# Nanobody variants against a BrnT family toxin

The target is a BrnT family toxin from Pseudomonadota, the toxic partner in a bacterial toxin-antitoxin pair. The site comprises a loop running into a beta strand, the neighbouring strands, and the C-terminal helix.

Target sequence: MTSPLLTWDEDKNLSNQRKHGLSFEIAARVFIDPFHLSVQDRIEDGEQRWQTVGQIDGLAVVLVAHTFTEEGPLDEPVEVIRIISARPATRKERKRYEEG

Starting nanobody (VHH): EVQLVESGGGVVQPGGSLRLSCAASGFTISDFNLYWYRQAAGIERELIASIPNMGITRYVDSVKGRFTISRDNSENTMYLQMNSLRAEDTGLYYCAARAGLGVELAPGGKYTYWGQGTLVTVSS

Here is the predicted structure of the unmutated complex.
């Protein structure tokens, strides 16, 4: 089993850090959380967009906006996540996460 | 009514294989995160594998490379393929389903459903 490849635009990563105090390197840890909750938002520019809420390191709950695609040969597909933005979860989002 | 029903458990020798199934009724699994848990005697139930609606599978270290979780949304069923079974894999195996972020509950609904368990015994 291979882990997904994580990608992002570094300028957006820096902008996200200035706005939310949260780097994409740190936010990516949300995908390690087996209890993360996701919803497919919409298709934009031919890509499916997702929102994922989860815990980082068992402490902070964050929301990450991202894509999810499968790439590569059919017998060795690679899952690719491109992070678009990340922020701390709202009170409503944290409660939804905890209610599960 | 909502049900998750596990099947496929049994007695197998070390090194053997089993395939567990978790059939859902009363809801569609497509918007749900799905999980396999295991409970050995004297131990709390532990998560061993997950497959969310987004499709990123996760496994605990003790089963990585030996177990494979999968789902078939058209058959409303989740699976656990267990290979290279060891004595320590013996236990009661449960499936669970947790509603994804976009699911809204009807009155009286739940975000999480559990199966009743299927027993796996690995012994020489």
């Amino acid at each position: 089993m291979t882990s997904p490849l994580l990608t992002w635009d570094e300028d957006k990563n820096l902008s996200n850090q200035r706005k939310h105090g949260l780097s994409f390197e740190i936010a990516a840890r949300v995908f390690i959380d087996p209890f993360h909750l996701s919803v497919q938002d919409r298709i934009e520019d031919g890509e499916q967009r997702w929102q994922t809420v989860g815990q980082i390191d068992g402490l902070a709950v964050v929301l990450v906006a991202h894509t999810f695609t499968e790439e590569g040969p059919l017998d060795e597909p690679v899952e690719v996540i491109r992070i678009i933005s990340a922020r701390p979860a709202t009170r409503k989002e944290r409660k939804r996460y905890e209610e599960g | 009514e909502v049900q998750l029903v596990e099947s496929g458990g049994g007695v197998v020798q070390p090194g053997g294989s089993l395939r567990l199934s978790c059939a859902a009724s009363g809801f569609t699994i497509s918007d749900f995160n799905l999980y396999w848990y295991r409970q050995a005697a004297g131990i709390e139930r532990e998560l061993i594998a997950s497959i969310p609606n987004m499709g990123i599978t996760r496994y605990v270290d003790s089963v990585k490379g030996r177990f494979t979780i999968s789902r078939d949304n058209s058959e409303n069923t989740m699976y656990l393929q267990m290979n290279s079974l060891r004595a320590e894999d013996t236990g009661l195996y449960y499936c669970a389903a947790r509603a994804g972020l976009g699911v809204e509950l009807a009155p009286g609904g739940k975000y999480t459903y559990w199966g009743q368990g299927t027993l796996v015994t690995v012994s020489s």

Numbering is sequential along each chain rather than by an antibody scheme. Initially, CDR1 meets the target's Pro34 to His36 loop, CDR2 lies over the patch around target Trp50, and CDR3 spans from target Ser38 to the C terminus. Each mutant is compared with the best design so far, the reference. All structures are predicted, and every effect comes from comparing computed interfaces, with nothing measured.

Mutant 1. At a quick look, T57F with G100Q seems neutral for predicted binding. Binder position 57 makes no steady contact with either side chain. The binder's Gln100 keeps the glycine's backbone hydrogen bond to target Arg96 and adds a bond to the backbone of target Ser38. Binder Asn53 and Ile56 lose contacts, perhaps offsetting that addition. Neither replacement is kept.

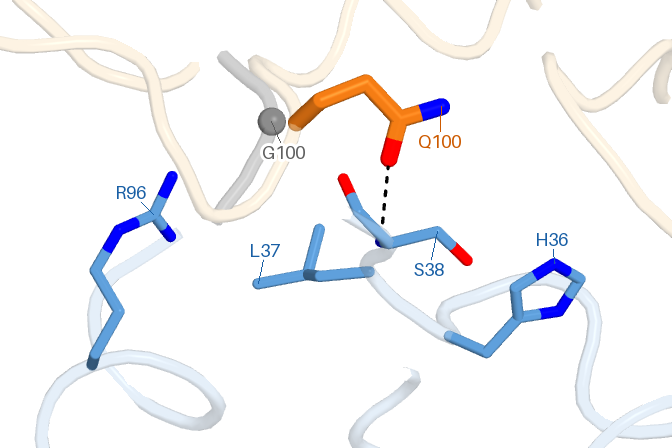
G100Q beside target Ser38 and Arg96, with the old residue gray, the new side chain orange and the target blue. Dashes in these pictures mark polar contacts in a single prediction; a bond that most other predictions lack is treated as absent in the text.

Mutant 2. M54V with R58I is a large predicted loss for binding. The binder's Met54 reaches among target Phe31, Trp50, His66 and Phe68, whereas valine meets only Trp50. Binder Ile58 preserves the arginine's contact with target Ile32 and adds Pro34. The likelier cause is therefore the short valine underfilling an aromatic pocket, though the two effects are not separated.

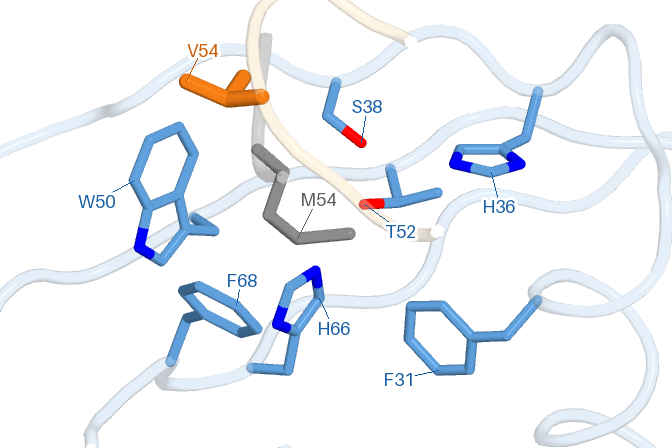
M54V among target Phe31, Trp50, His66 and Phe68.

Mutant 3. Introducing Y35M and L101G sharply lowers predicted affinity, and the nanobody can no longer be placed reliably. In the reference, binder Tyr35 hydrogen bonds to the backbone of target Pro34 and rests against Phe35. Binder Leu101 nestles among target Leu37, Ser38, Val39 and Val53, pairing backbones with Ser38. Losing either the tyrosine's ring and hydroxyl or the leucine's side chain could be responsible.

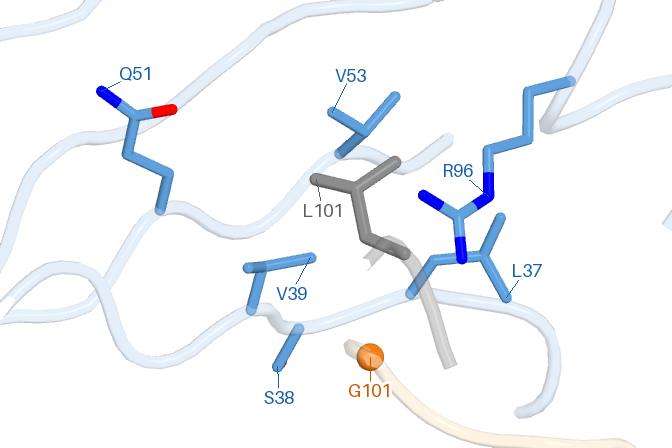
L101G with target Leu37, Ser38, Val39 and Val53.

Mutant 4. On a first pass, M54I with I56L seems to hurt modelled binding. Binder Ile54 retains target Trp50 and Phe68 but loses Phe31 and His66. Binder Leu56 lies against target Ser3 and Pro4, giving up Phe68 and Ile81. Both positions remain hydrophobic, which suggests that shape matters on this surface.

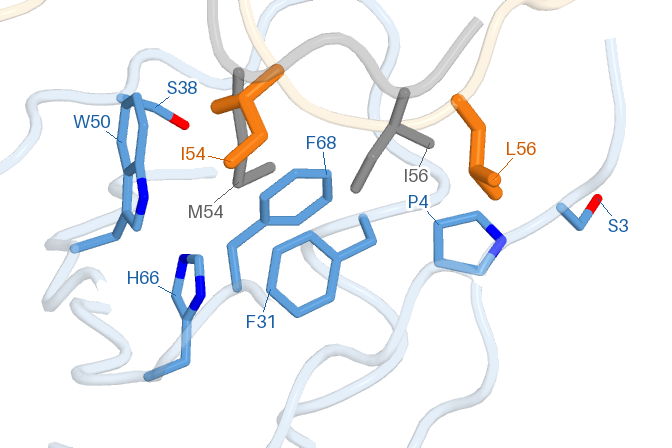
M54I and I56L near target Ser3, Pro4, Trp50 and Phe68.

Mutant 5. R58I with L101E is a heavy loss for computed binding. No dependable complex emerges, so only the old contacts can guide us. Glutamate would bring a charge into the largely nonpolar seat of binder Leu101, probably at a high desolvation cost. Removing binder Arg58 from target Ile32 may also contribute, since both mutants carrying R58I fare badly.

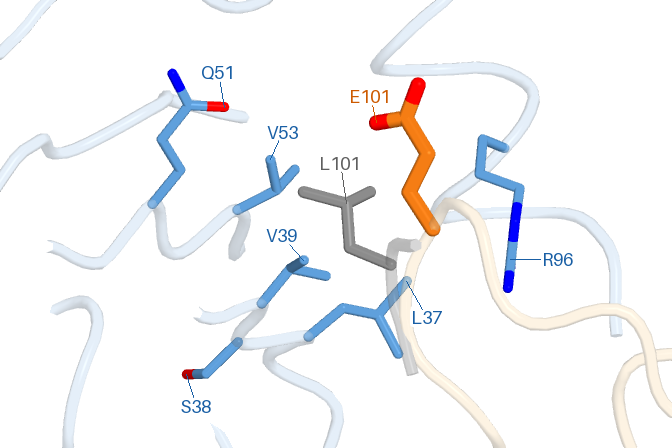
L101E with target Leu37, Val39, Val53 and Arg96.

Mutant 6. Introducing N33F and G55F greatly reduces expected affinity and leaves the binding mode uncertain. Phenylalanine cannot reproduce the side-chain hydrogen bond from binder Asn33 to the backbone of target His36. Binder Gly55 only grazes target Glu79, but a bulky residue there might distort CDR2.

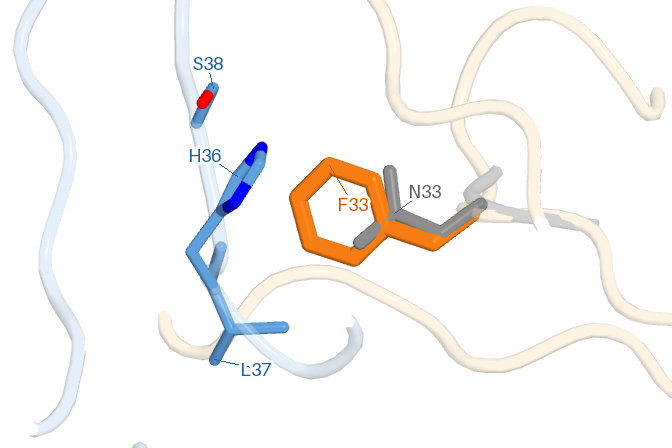
N33F overlaid on the reference pose, near target His36, Leu37 and Ser38.

Mutant 7. At first sight, Y111L with T112S seems binding-neutral in the prediction. Binder Leu111 lies against target Arg96 and Glu99 as the tyrosine does, so the ring may be dispensable here. Binder Ser112 still touches the target's terminal Gly100, although the threonine's hydrogen bond to it is gone. The starting design remains the reference.

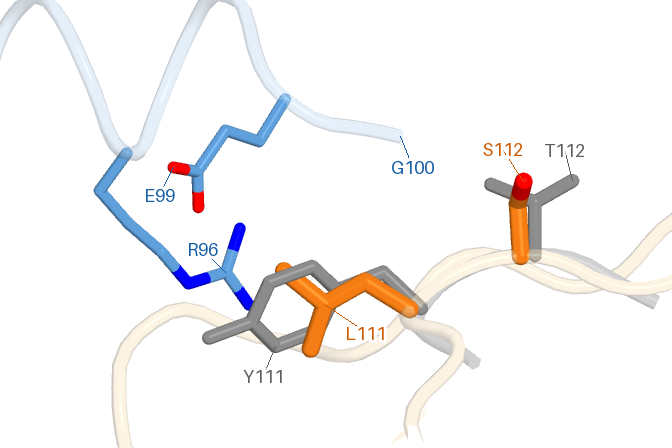
Y111L and T112S beside target Arg96, Glu99 and Gly100.

Mutant 8. I29F with R58Y is a predicted gain for binding, and both replacements enter the reference. Binder position 58 moves from target Ile32 to Pro34, plausibly because aromatic rings stack well on proline. Binder Ile56 picks up target Phe31, while binder Tyr35 loses its hydrogen bond. Binder position 29 has no steady contact before or after, though an indirect contribution remains possible.

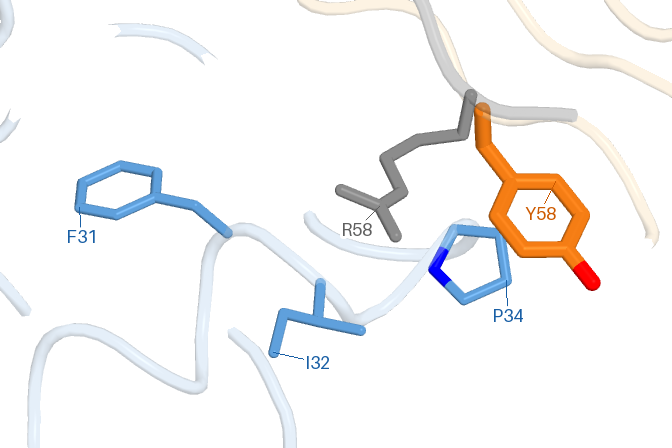
R58Y with target Phe31, Ile32 and Pro34.

Mutant 9. Introducing Y59V and Y111R lowers modelled affinity severely, with no trustworthy placement of the binder. In the reference, binder Tyr59 touches target Met1, and binder Tyr111 lies along target Arg96 and Glu99. An arginine there may be repelled by Arg96, but the valine's share cannot be separated out.

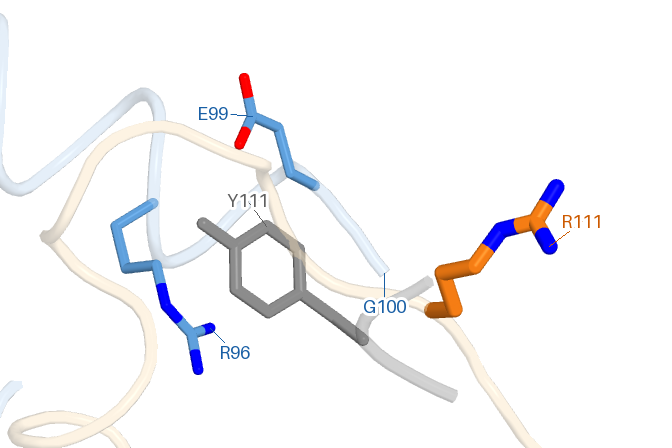
Y111R overlaid on the reference pose, beside target Arg96, Glu99 and Gly100.

Mutant 10. A quick pass on L101I with G102T suggests serious harm to predicted binding, and the docking is unresolved. Isoleucine branches closer to the backbone than binder Leu101 and may fit poorly against the target strand. Binder Gly102 only brushes target Ser38 and Val39, yet threonine could crowd them or restrict the loop.

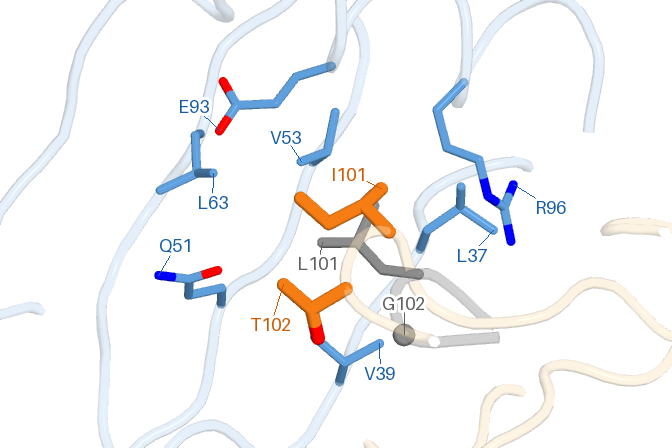
L101I and G102T near target Leu37, Val39, Val53 and Arg96.

Mutant 11. N53H with T112N is a gain for computed binding, and this becomes the reference. Binder His53 keeps the hydrogen bond to the backbone of target Ser38 and adds packing against Trp50. Binder Asn112 bonds to the backbone of target Glu99, whereas the threonine by now only skims target Gly100. Binder Tyr35 also recovers its hydrogen bond. Either replacement, or both, could supply the benefit.

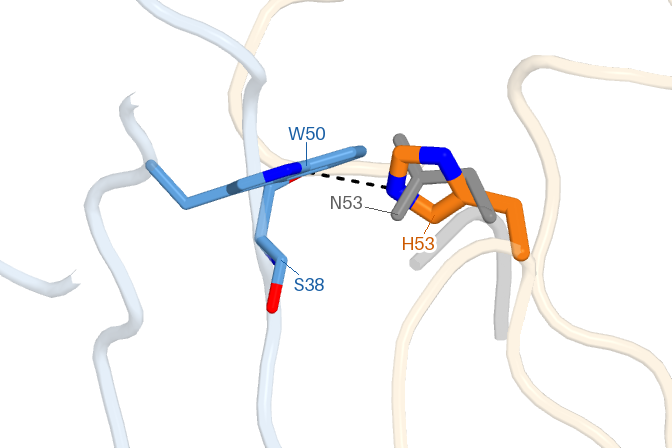
N53H beside target Ser38 and Trp50.

Mutant 12. Introducing R98N and Y111N cuts predicted affinity steeply. Binder Arg98 ties two parts of the site together, hydrogen bonding to the backbones of target Phe35, Tyr97 and Gly100, while binder Tyr111 covers the target's C-terminal end. The asparagines make only glancing contact, with target Leu37 and Gly100 respectively, and are probably too short for either job.

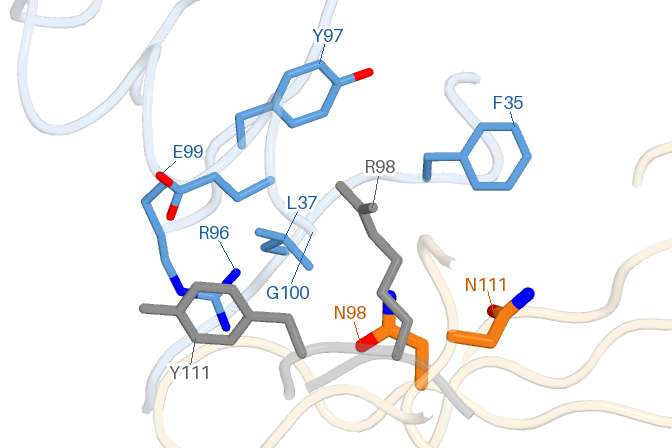
R98N and Y111N with target Phe35, Leu37, Arg96, Tyr97 and Gly100.

Mutant 13. On a quick reading, L101V with Y111Q seems to hurt modelled binding badly. The nanobody shifts, and its Val101 ends up against target Trp50, without the leucine's packing or backbone pairing with target Ser38. Binder Gln111 holds none of the tyrosine's contacts. CDR3 appears to have lost two supports that set its position.

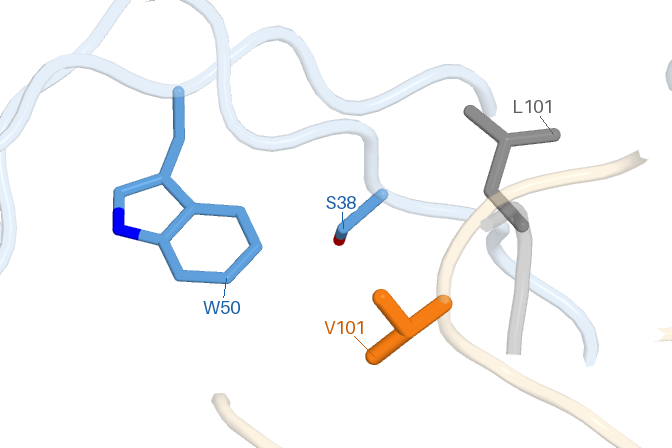
L101V near target Ser38 and Trp50, with the reference binder overlaid on the mutant's pose.

Mutant 14. N33D with H53N is a large loss for expected binding. Binder Asp33 loses the hydrogen bond to the backbone of target His36, as one would expect if the asparagine acts as donor. Binder Asn53 gives up target Trp50 and scarcely reaches Ser38. Earlier references accommodate Asn53, which casts suspicion on the aspartate, although losing the histidine may cost something too.

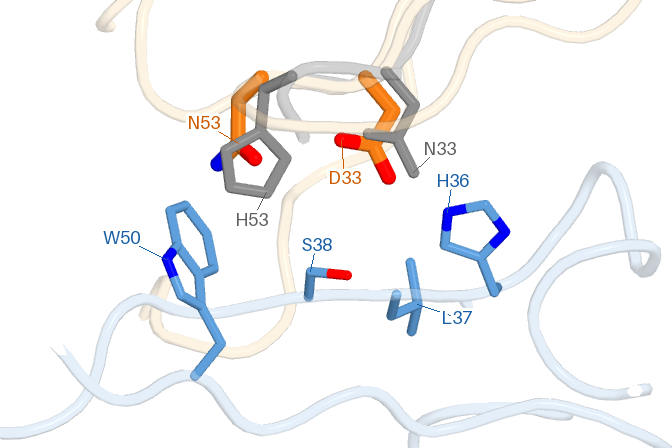
N33D and H53N with target His36, Leu37, Ser38 and Trp50.

Mutant 15. Introducing M54L and Y111L strongly lowers computed affinity, and no convincing arrangement of the complex remains. Leucine at binder position 111 is tolerated in mutant 7, albeit in a different background, so position 54 is the likelier problem. A branched leucine may not thread between target Trp50, His66 and Phe68 as flexible methionine does.

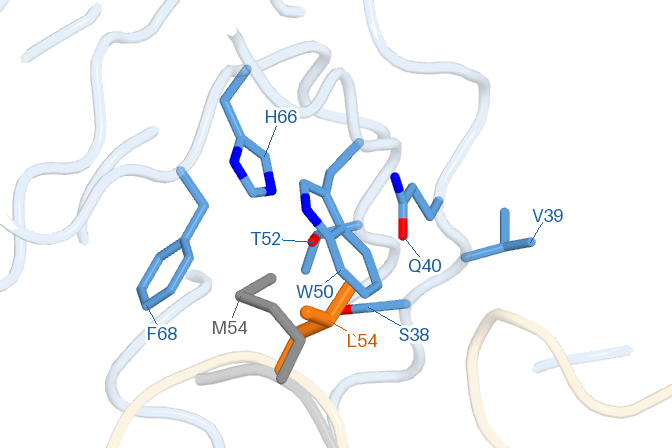
M54L overlaid on the reference pose, among target Ser38, Trp50, His66 and Phe68.

Mutant 16. At a glance, P52S with H53M seems to help predicted binding, and both replacements are kept. Binder Ser52 touches target His36 as the proline does. Binder Met53 lies against target Ser38 and Trp50 without the histidine's hydrogen bond, so that bond appears dispensable. Binder Met54 regains target Phe31 and binder Ile56 adds target His36, suggesting that CDR2 settles more snugly.

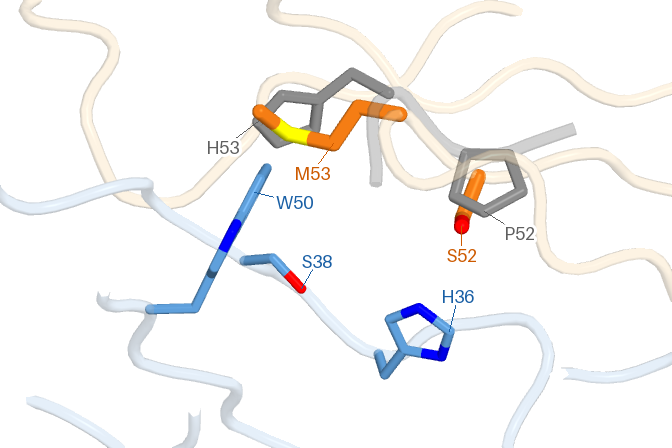
P52S and H53M beside target His36, Ser38 and Trp50.

The best design overall is mutant 16, which is predicted to bind far better than the start and differs from it by I29F, P52S, N53M, R58Y and T112N.

Final sequence: EVQLVESGGGVVQPGGSLRLSCAASGFTFSDFNLYWYRQAAGIERELIASISMMGITYYVDSVKGRFTISRDNSENTMYLQMNSLRAEDTGLYYCAARAGLGVELAPGGKYNYWGQGTLVTVSS

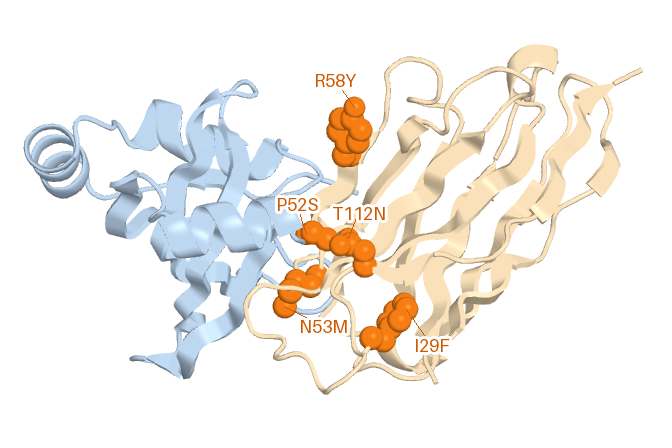
The whole final complex, with the target pale blue, the binder pale orange and side chains that differ from the start as orange spheres.

The predictions favor a binder with two closely fitted hydrophobic anchors: Met54 in the target's aromatic pocket around Trp50, and Leu101 against target Leu37, Val39 and Val53. Every mutant altering either fares worse, even with conservative replacements, though each also carries a second change. Around these anchors, the favored designs hydrogen bond to the target backbone through an amide at binder position 33, a tyrosine at 35 and a long arginine at 98.

At the rim, the predictions favor binder Tyr58 against target Pro34, binder Ser52 and Met53 near target His36 and Trp50, and binder Asn112 at the C-terminal helix, although none is tested alone. Binder position 111 appears to want a sizeable nonpolar surface, which tyrosine supplies and leucine can in at least one background. The models argue against shortening or branching the binder's Met54, changing the shape or charge of its Leu101, and shortening its Arg98. They also counsel caution with acid or bulk at binder position 33, larger residues for its Gly55 and Gly102, and strongly polar side chains at 111.